# Stepwise substitution of a three-helix minibinder against an EF-hand domain-containing protein

At the centre of the target site is a phenylalanine held on a helix, its ring exposed to a partner. Hydrophobic side chains flank it on neighbouring helices, and charged and polar residues lie towards the edges. The target is an EF-hand domain-containing protein from Pentapetalae, and the sequence shown may be one domain of it. EF-hands are best known as calcium-binding motifs.

Target sequence: MEKGSTSKEEIRTSGGNGQVLDGSDIMELVGNEEVFSSFVDHKFQELDRDRDGKLSVKELEPAVADIGAALGLPAQGSSPDSDHIYSEVLNEFTHGKQEKVSKTEFKGVISDFLQGMAAGLKRDPIVILRMDGEDLLEFIKGPGYEAEMVSLFSQLESPGGSLHHHIVKALEQLTVDQGMPPSSDSWVMSNIVEPALQSCAGQDQDKPPSQETFLVEFKKVAQCVAQRLKEQPVIVAHSENTFDGSGIKRLLSNKFELDKNLNTAIENVPKDRNGKISKEYLRVALDTVAPSADLPPVGAIHEMDNVISEMLKMMNADDGKLVKEDEFKKVLTEILGSIMLQLEGSPISISSNSVVHEPLANSSSTFLQPPS

Starting minibinder, 68 residues: RRRRRGPETFANFFRRLPYKNFKKYLLLIALFKLFFFDDDDFDDEIARQLARNGRILARIARSVFRDR

In silico complex, binder last:
Amino acid sequence: MEKGSTSKEEIRTSGGNGQVLDGSDIMELVGNEEVFSSFVDHKFQELDRDRDGKLSVKELEPAVADIGAALGLPAQGSSPDSDHIYSEVLNEFTHGKQEKVSKTEFKGVISDFLQGMAAGLKRDPIVILRMDGEDLLEFIKGPGYEAEMVSLFSQLESPGGSLHHHIVKALEQLTVDQGMPPSSDSWVMSNIVEPALQSCAGQDQDKPPSQETFLVEFKKVAQCVAQRLKEQPVIVAHSENTFDGSGIKRLLSNKFELDKNLNTAIENVPKDRNGKISKEYLRVALDTVAPSADLPPVGAIHEMDNVISEMLKMMNADDGKLVKEDEFKKVLTEILGSIMLQLEGSPISISSNSVVHEPLANSSSTFLQPPS
Amino acid sequence: RRRRRGPETFANFFRRLPYKNFKKYLLLIALFKLFFFDDDDFDDEIARQLARNGRILARIARSVFRDR
């Protein structure tokens, strides 16, 4: 099968050939000191209008406003949500103060910020997908359709539930890989899913379905969803991460790296006069170790925080007692092991989506046409 | 007290943001990519690639705010 170089500008995929933003390009730029320094110097000179070798909030505001306008944000002062975004951008350049920053401070902040952004993108890459119904049609016509939908119907197990209920729940369970944009998005629901249900839903929507009725009726609705997506393609920025304990296993299997991380965690928690540490700081210590264990930040994911809380409770590690450093490290290591085992048995997957529902240009979009 | 400095401080911010507000995460990435790399006066291949990616994210972020 030849790659069609002349036809690569046509958009021929939905959901399958998205662009992946993983921060590697940012790290390449920051790692090239000559290019990065030249670029920072150029940007600083452009922004330093009074030529005093420092940047003020006043010199930054017009540039931030111009970018906001290009992004379609409301004018500054007209919306609390957009004003919050403007102030966050300004805070990143001024260290949360209204003071001026030198060129050296600016370069350092930009480098640190870009490395932080790249680290975030490496952990949670963004995939840009175009959903035009093609992948959904391939799924419902494919050899796996019946097996997957029978499994899904069994998992729903709503014997008193209507056919309509089963169809809606099944649409919610389909993934972007199967060609379905997230029905949790209100625009997708109102403009794609609900119209497809109204125009293509068959008889007896209020009655509990048999498995065979469900498979037939779901396929009809999914075909209508695919047709509406063909008429109004949807762009989805998608991020997904699964926490299965493998990062913890890797850390616990490397004695020297584990000891280094435990020592760092100890340095970051308060100690009493005798060098003892309250177990109330185990969450802080866990948060310090989390990057090395491929765990999300403590407090970031409710389901993960519940696992952490349950492990602390099971180990009587939430009692606030003061312990020696060695005991603190031992308890922290045991908590990591307990979390690892829980995640191996019940992985936590987090999916985040943002939907663009405006039509794109008729030419190929760089979102949806990776170079190959 | 520590200022927000060092890659670790920003890495912690960016580690949390996608889980708190994914739409804001996309917007901030787009704003910084466009702010920094969308510059016709500076010609560099890597910077042009970053600016193209920033424009893609900007289209997505624009949709986020128009949906209210």

The central phenylalanine is target F113. In the starting complex it met binder F10 and F14 from helix 1 and F32 from helix 2. Binder helix 3 lay along another part of the site, near target L21, I26 and I128. All structures and all binding outcomes given here were computed by models; none was measured. Each mutant was compared with the best design up to that point, called the reference.

## 1. A11->E / F22->D / F37->M / I56->E

This mutant was expected to be a weaker binder, and the reference was unchanged. In the reference, F22 at the start of helix 2 packed against target A237, S239, S352, N353 and S354. F37, at the other end of that helix, sat against target L29, F39 and L114. I56 on helix 3 touched target I128, while A11 on helix 1 was only marginally near G116 and A119. The mutant had no reliable predicted placement, so its new contacts cannot be described. Acidic groups in place of hydrophobic side chains probably suited these surfaces poorly, but the four substitutions were not separated.

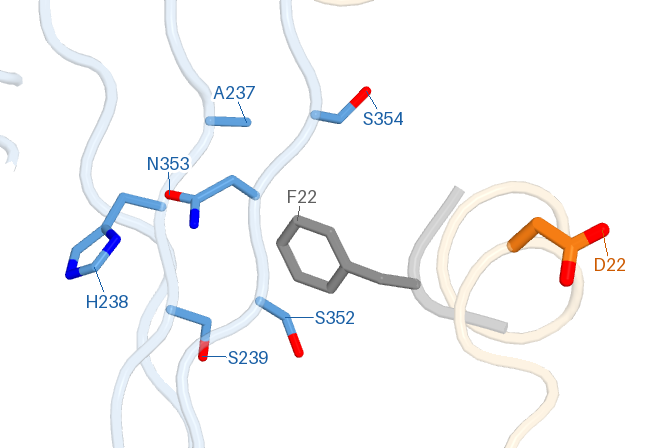
Close-up of F22->D, with the old side chain gray, the new one orange and target residues A237, S239, S352, N353 and S354 among those in blue; the mutant is laid onto the earlier design's pose. In every panel, a dashed line is a polar contact in that particular model; the discussion ignores those that don't recur across predictions.

## 2. R59->Y

The single substitution R59->Y on helix 3 was expected to give a weaker binder and was not carried forward. R59 had lain against target F367. Tyrosine is aromatic and could in principle have kept such a contact, but the mutant's position was not predicted reliably. The known contacts do not explain the loss.

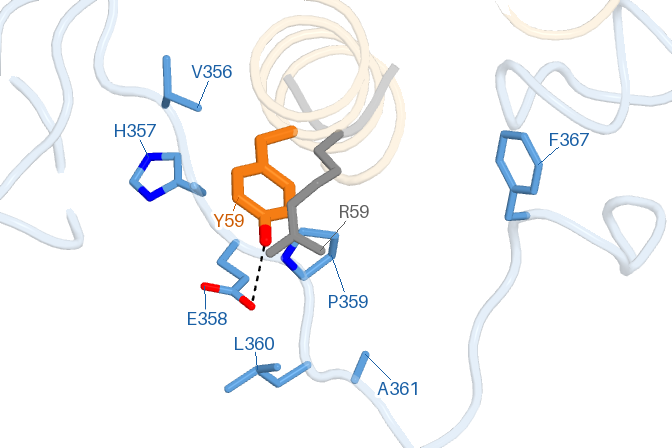
Close-up of R59->Y, with target residues V356, H357, E358 and F367 among those drawn.

## 3. F32->R

Replacing F32, in the middle of helix 2, with arginine was also expected to weaken binding, so the reference stayed in place. F32 had filled a hydrophobic pocket formed by target V89, F93, F113 and M117, with E92 at its side. No trustworthy arrangement was available for R32. The likely reason for the loss is that a charged side chain is a poor substitute for an aromatic ring among mostly hydrophobic neighbours.

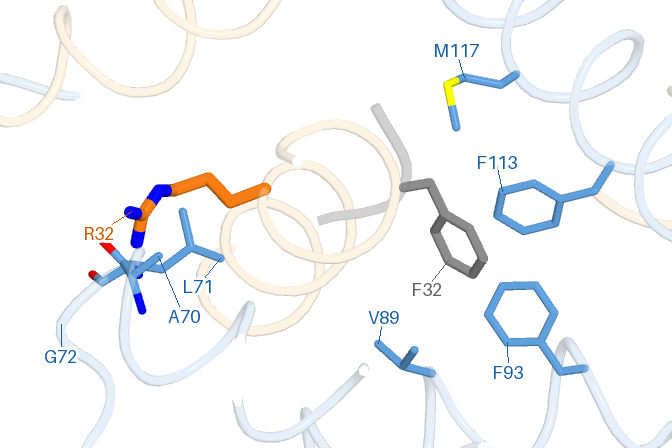
Close-up of F32->R, laid onto the earlier design's pose, with target residues V89, F93, F113 and M117 among those drawn.

## 4. R5->N / F22->T

This pair was expected to be a weaker binder than the reference, which was kept. R5, in the loop before helix 1, had only a marginal approach to target D112. F22 still covered target A237, S239, S352, N353 and S354. The mutant's contacts could not be read with confidence. Threonine is much smaller than phenylalanine and would probably cover less of that surface, though the R5 substitution may also have contributed.

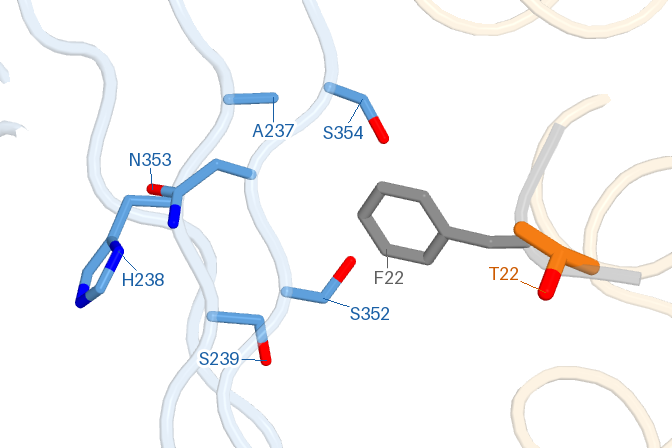
Close-up of F22->T, with target residues A237, S239, S352, N353 and S354 among those drawn.

## 5. Y19->L / R62->Y

A weaker binder was expected here too, and neither substitution was retained. Y19, near the end of helix 1, had hydrogen-bonded to target D124 and packed against A300, I301 and I350. R62 on helix 3 had rested on target L71 and G72. The model gave no dependable view of either new side chain. Leucine cannot make the hydrogen bond that tyrosine made to D124, which may have contributed, but the effect of R62->Y was not isolated.

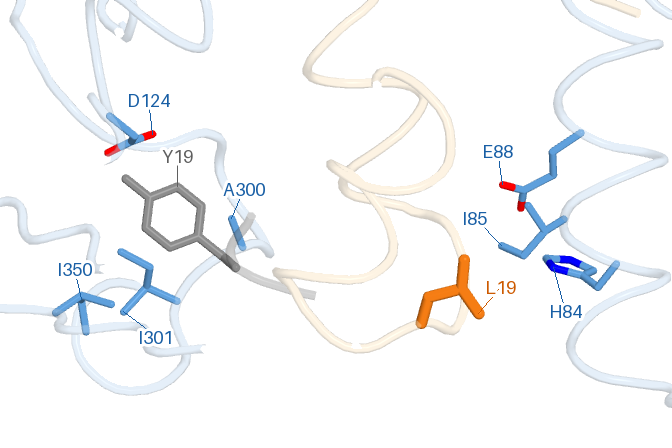
Close-up of Y19->L, laid onto the earlier design's pose, with target residues D124, A300, I301 and I350 among those drawn.

## 6. F36->S

With F36 on helix 2 changed to serine, the mutant was expected to be a weaker binder, and the reference again stood. The phenylalanine had packed against target F39 and I110. What S36 touched is unknown, because the predicted placement was unreliable. Serine is small and polar, so it probably left those two hydrophobic residues poorly covered.

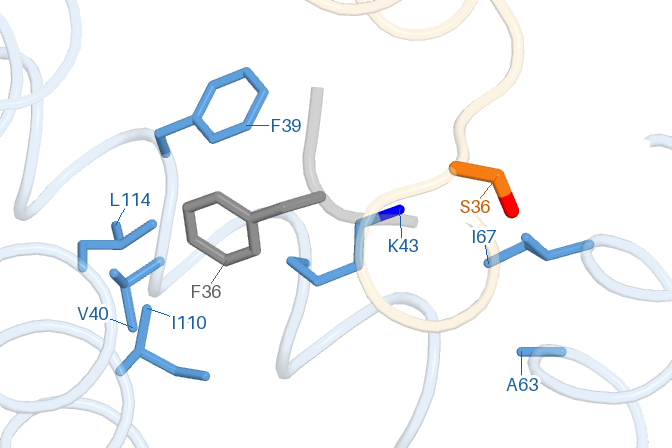
Close-up of F36->S, laid onto the earlier design's pose, with target residues F39, I110 and L114 among those drawn.

## 7. P18->R

This mutant was expected to be a stronger binder and became the new reference. P18, near the end of helix 1, had been only marginally close to target D124 and S352. R18 formed a salt bridge with D124 and hydrogen bonds to S239 and S352, one of them to the backbone of S239. Nearby, Y19 gained a hydrogen bond to target N241 and A11 moved against G116, while R15 lost its contact with P291 and Y19 its contact with A300. The gain plausibly came from placing a positive charge beside an acidic residue.

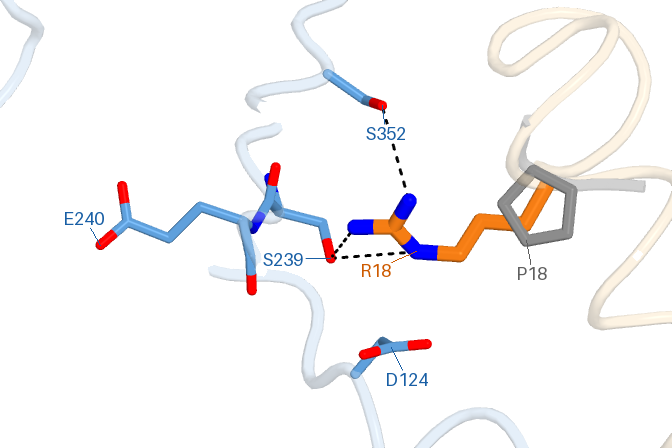
Close-up of P18->R, with target residues D124, S239, E240 and S352 drawn.

## 8. F14->Y / Y19->K / K24->R / L34->W

Tested on the R18 reference, this combination was expected to be a much weaker binder and was set aside. F14 had packed against target F113, G116 and M117. Y19 now hydrogen-bonded to D124 and N241 and lay against F243, P297, I301 and I350. K24 formed a salt bridge with E88, and L34 sat on L71. None of the replacements could be placed reliably. Lysine has no aromatic ring to cover the hydrophobic residues around Y19, which may be part of the loss, but the four changes cannot be ranked.

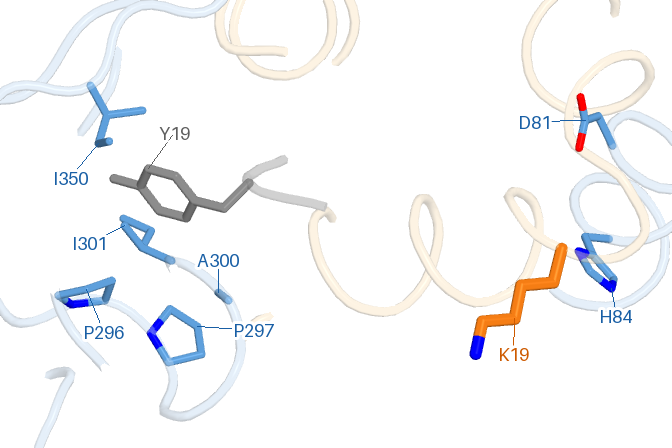
Close-up of Y19->K, laid onto the earlier design's pose, with target residues P297, A300, I301 and I350 among those drawn.

## 9. L34->E / A58->Y

This double mutant was likewise expected to bind much more weakly, leaving the R18 design as the reference. L34 on helix 2 and A58 on helix 3 both contacted target L71. The mutant's own contacts were not resolved. A negative charge next to a leucine is unfavourable and may have mattered, as may the much larger side chain at position 58; the two were not tested apart.

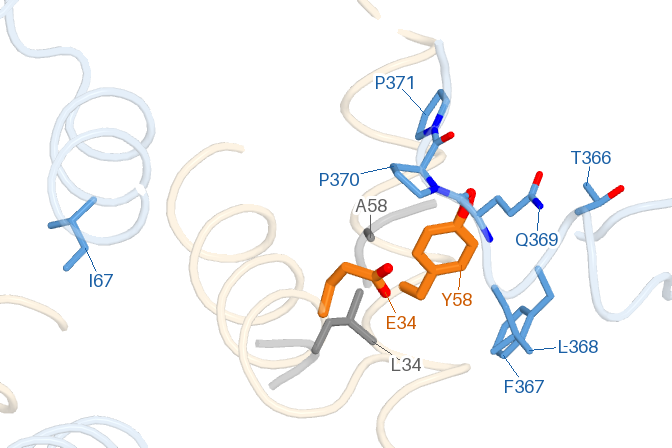
Close-up of L34->E and A58->Y, with target residues I67, F367 and L368 among those drawn.

## 10. T9->R / R15->Y / V64->Y / R66->D

This mutant was expected to be a stronger binder, and all four substitutions passed into the new reference. On helix 1, R15 had sat close to target R123, a residue of like charge. Y15 kept a hydrogen bond to the backbone of L295 and packed against R123, P291 and L295. R9 reached H95, and Y64 on helix 3 met I85; the residues they replaced had no steady contact. R66 gave up a salt bridge with E358, and D66 found no steady partner. Y19 lost I301 and I350, and N53 lost its hydrogen bond to D25. Removing the like-charge pair at R123 may have helped, though no single substitution can be credited.

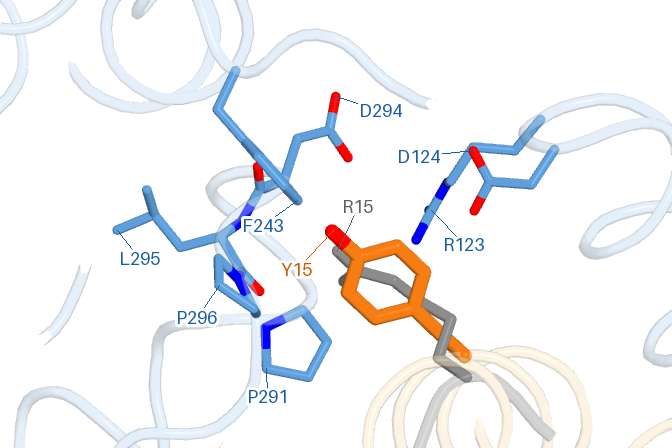
Close-up of R15->Y, with target residues R123, P291, L295 and P296 among those drawn.

## 11. F42->A

Changing F42, in the loop between helices 2 and 3, to alanine was expected to weaken binding greatly, and the reference was retained. F42 had packed against target S38, F39 and H42, whereas A42 had no steady target contact. Nearby, F36 lost F39 and L114, and D39 lost its hydrogen bond to H42. New contacts elsewhere, including a salt bridge between R9 and E92, did not offset this in the prediction. Alanine was probably too small to cover the surface that the ring had occupied.

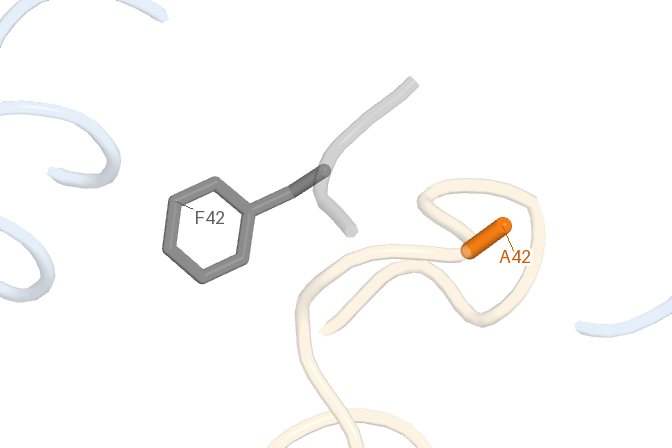
Close-up of F42->A, with the old binder laid onto the new pose; no target residue is close enough to be drawn.

## 12. L31->Q

The mutant with L31 on helix 2 replaced by glutamine was expected to be a much weaker binder and was not adopted. L31 had packed against target I67; Q31 lay against A70 instead, and the whole binder shifted. F13 lost its contact with E88 and L27 its contact with L73, while R9 gained a salt bridge with E92. A polar side chain was probably a poor match for the hydrophobic spot at I67.

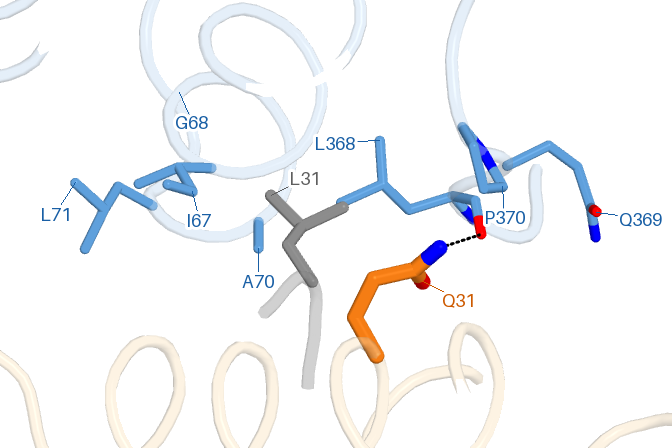
Close-up of L31->Q, with target residues I67, A70 and L71 among those drawn.

## 13. F13->L / K23->R / F32->Q / Y64->F

A much weaker binder was expected from this set, and the reference did not change. F13 on helix 1 had packed against target E88 and E92, K23 on helix 2 against S354, F32 against V89 and F113, and Y64 against I85. The new contacts could not be established. Glutamine is polar and would be expected to suit the F32 pocket less well than an aromatic ring, but the other three changes may share responsibility.

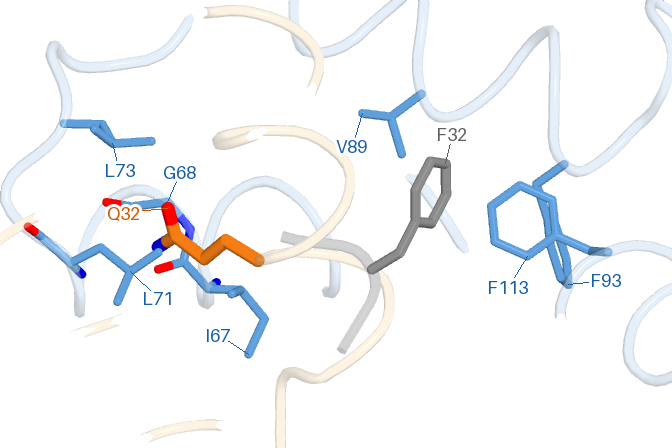
Close-up of F32->Q, laid onto the earlier design's pose, with target residues V89, F93 and F113 among those drawn.

## 14. K33->L / L34->V

This pair on helix 2 was expected to be a stronger binder and replaced the reference. K33 had been only marginally near target L21, I26 and M117; L33 packed against I26 and M117. V34 kept the contact with L71 and added I67. Y19 regained I301 and L28 met I85, while F22 lost A237 and F65 lost L73. Exchanging a charged side chain for a hydrophobic one beside I26 and M117 fits the gain, although the two substitutions were not separated.

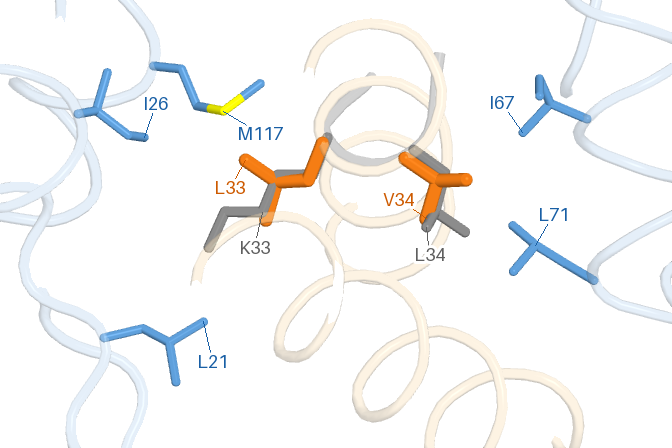
Close-up of K33->L and L34->V, with target residues L21, I26, I67, L71 and M117 drawn.

## Final design

The last mutant was the best overall. It was expected to be a much stronger binder than the starting design, and its interface was predicted with confidence.

Final minibinder: RRRRRGPERFANFFYRLRYKNFKKYLLLIALFLVFFFDDDDFDDEIARQLARNGRILARIARSYFDDR

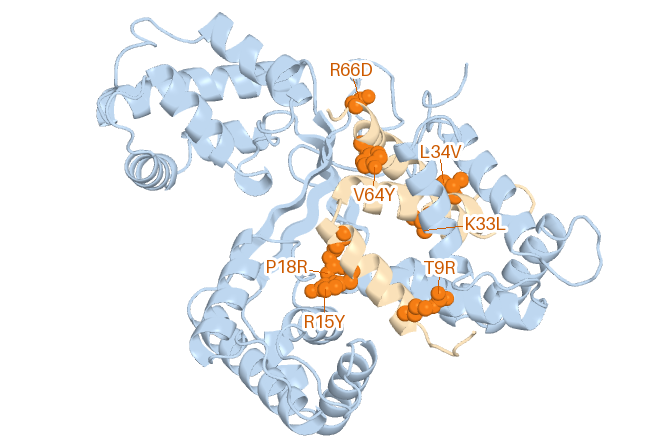
The whole final complex, with the target pale blue, the binder pale orange and the side chains that differ from the start shown as orange spheres.

## What this target wants from a binder

The predictions favored a broad hydrophobic core on binder helix 2 with polar and charged anchors around it. Position 32 called for an aromatic ring facing target V89, F93, F113 and M117: arginine alone was predicted to weaken binding, and glutamine did so within a group. Phenylalanine was also favored at 36 and 42, around target F39, over serine and alanine respectively. Leucine suited position 31, near I67, better than glutamine. At 34, valine appeared in a favorable pair, while glutamate and tryptophan appeared in unfavorable combinations, so a modest aliphatic side chain is the safer choice. Leucine at 33, beside I26 and M117, rests on that same favorable pair.

At the edges, the clearest advice is arginine at 18, where it can pair with target D124. Tyrosine at 19 is worth keeping, since leucine and lysine both appeared in weaker mutants, though never alone. Tyrosine at 15 avoids a like charge near R123, but its benefit was not isolated. Phenylalanine at 22 was favored over aspartate and threonine, again only in combinations. Arginine at 59 was favored over tyrosine, and in the final model it formed a salt bridge with E358. The main things to avoid are charged or polar replacements within the hydrophobic core and the loss of large side chains that cover it.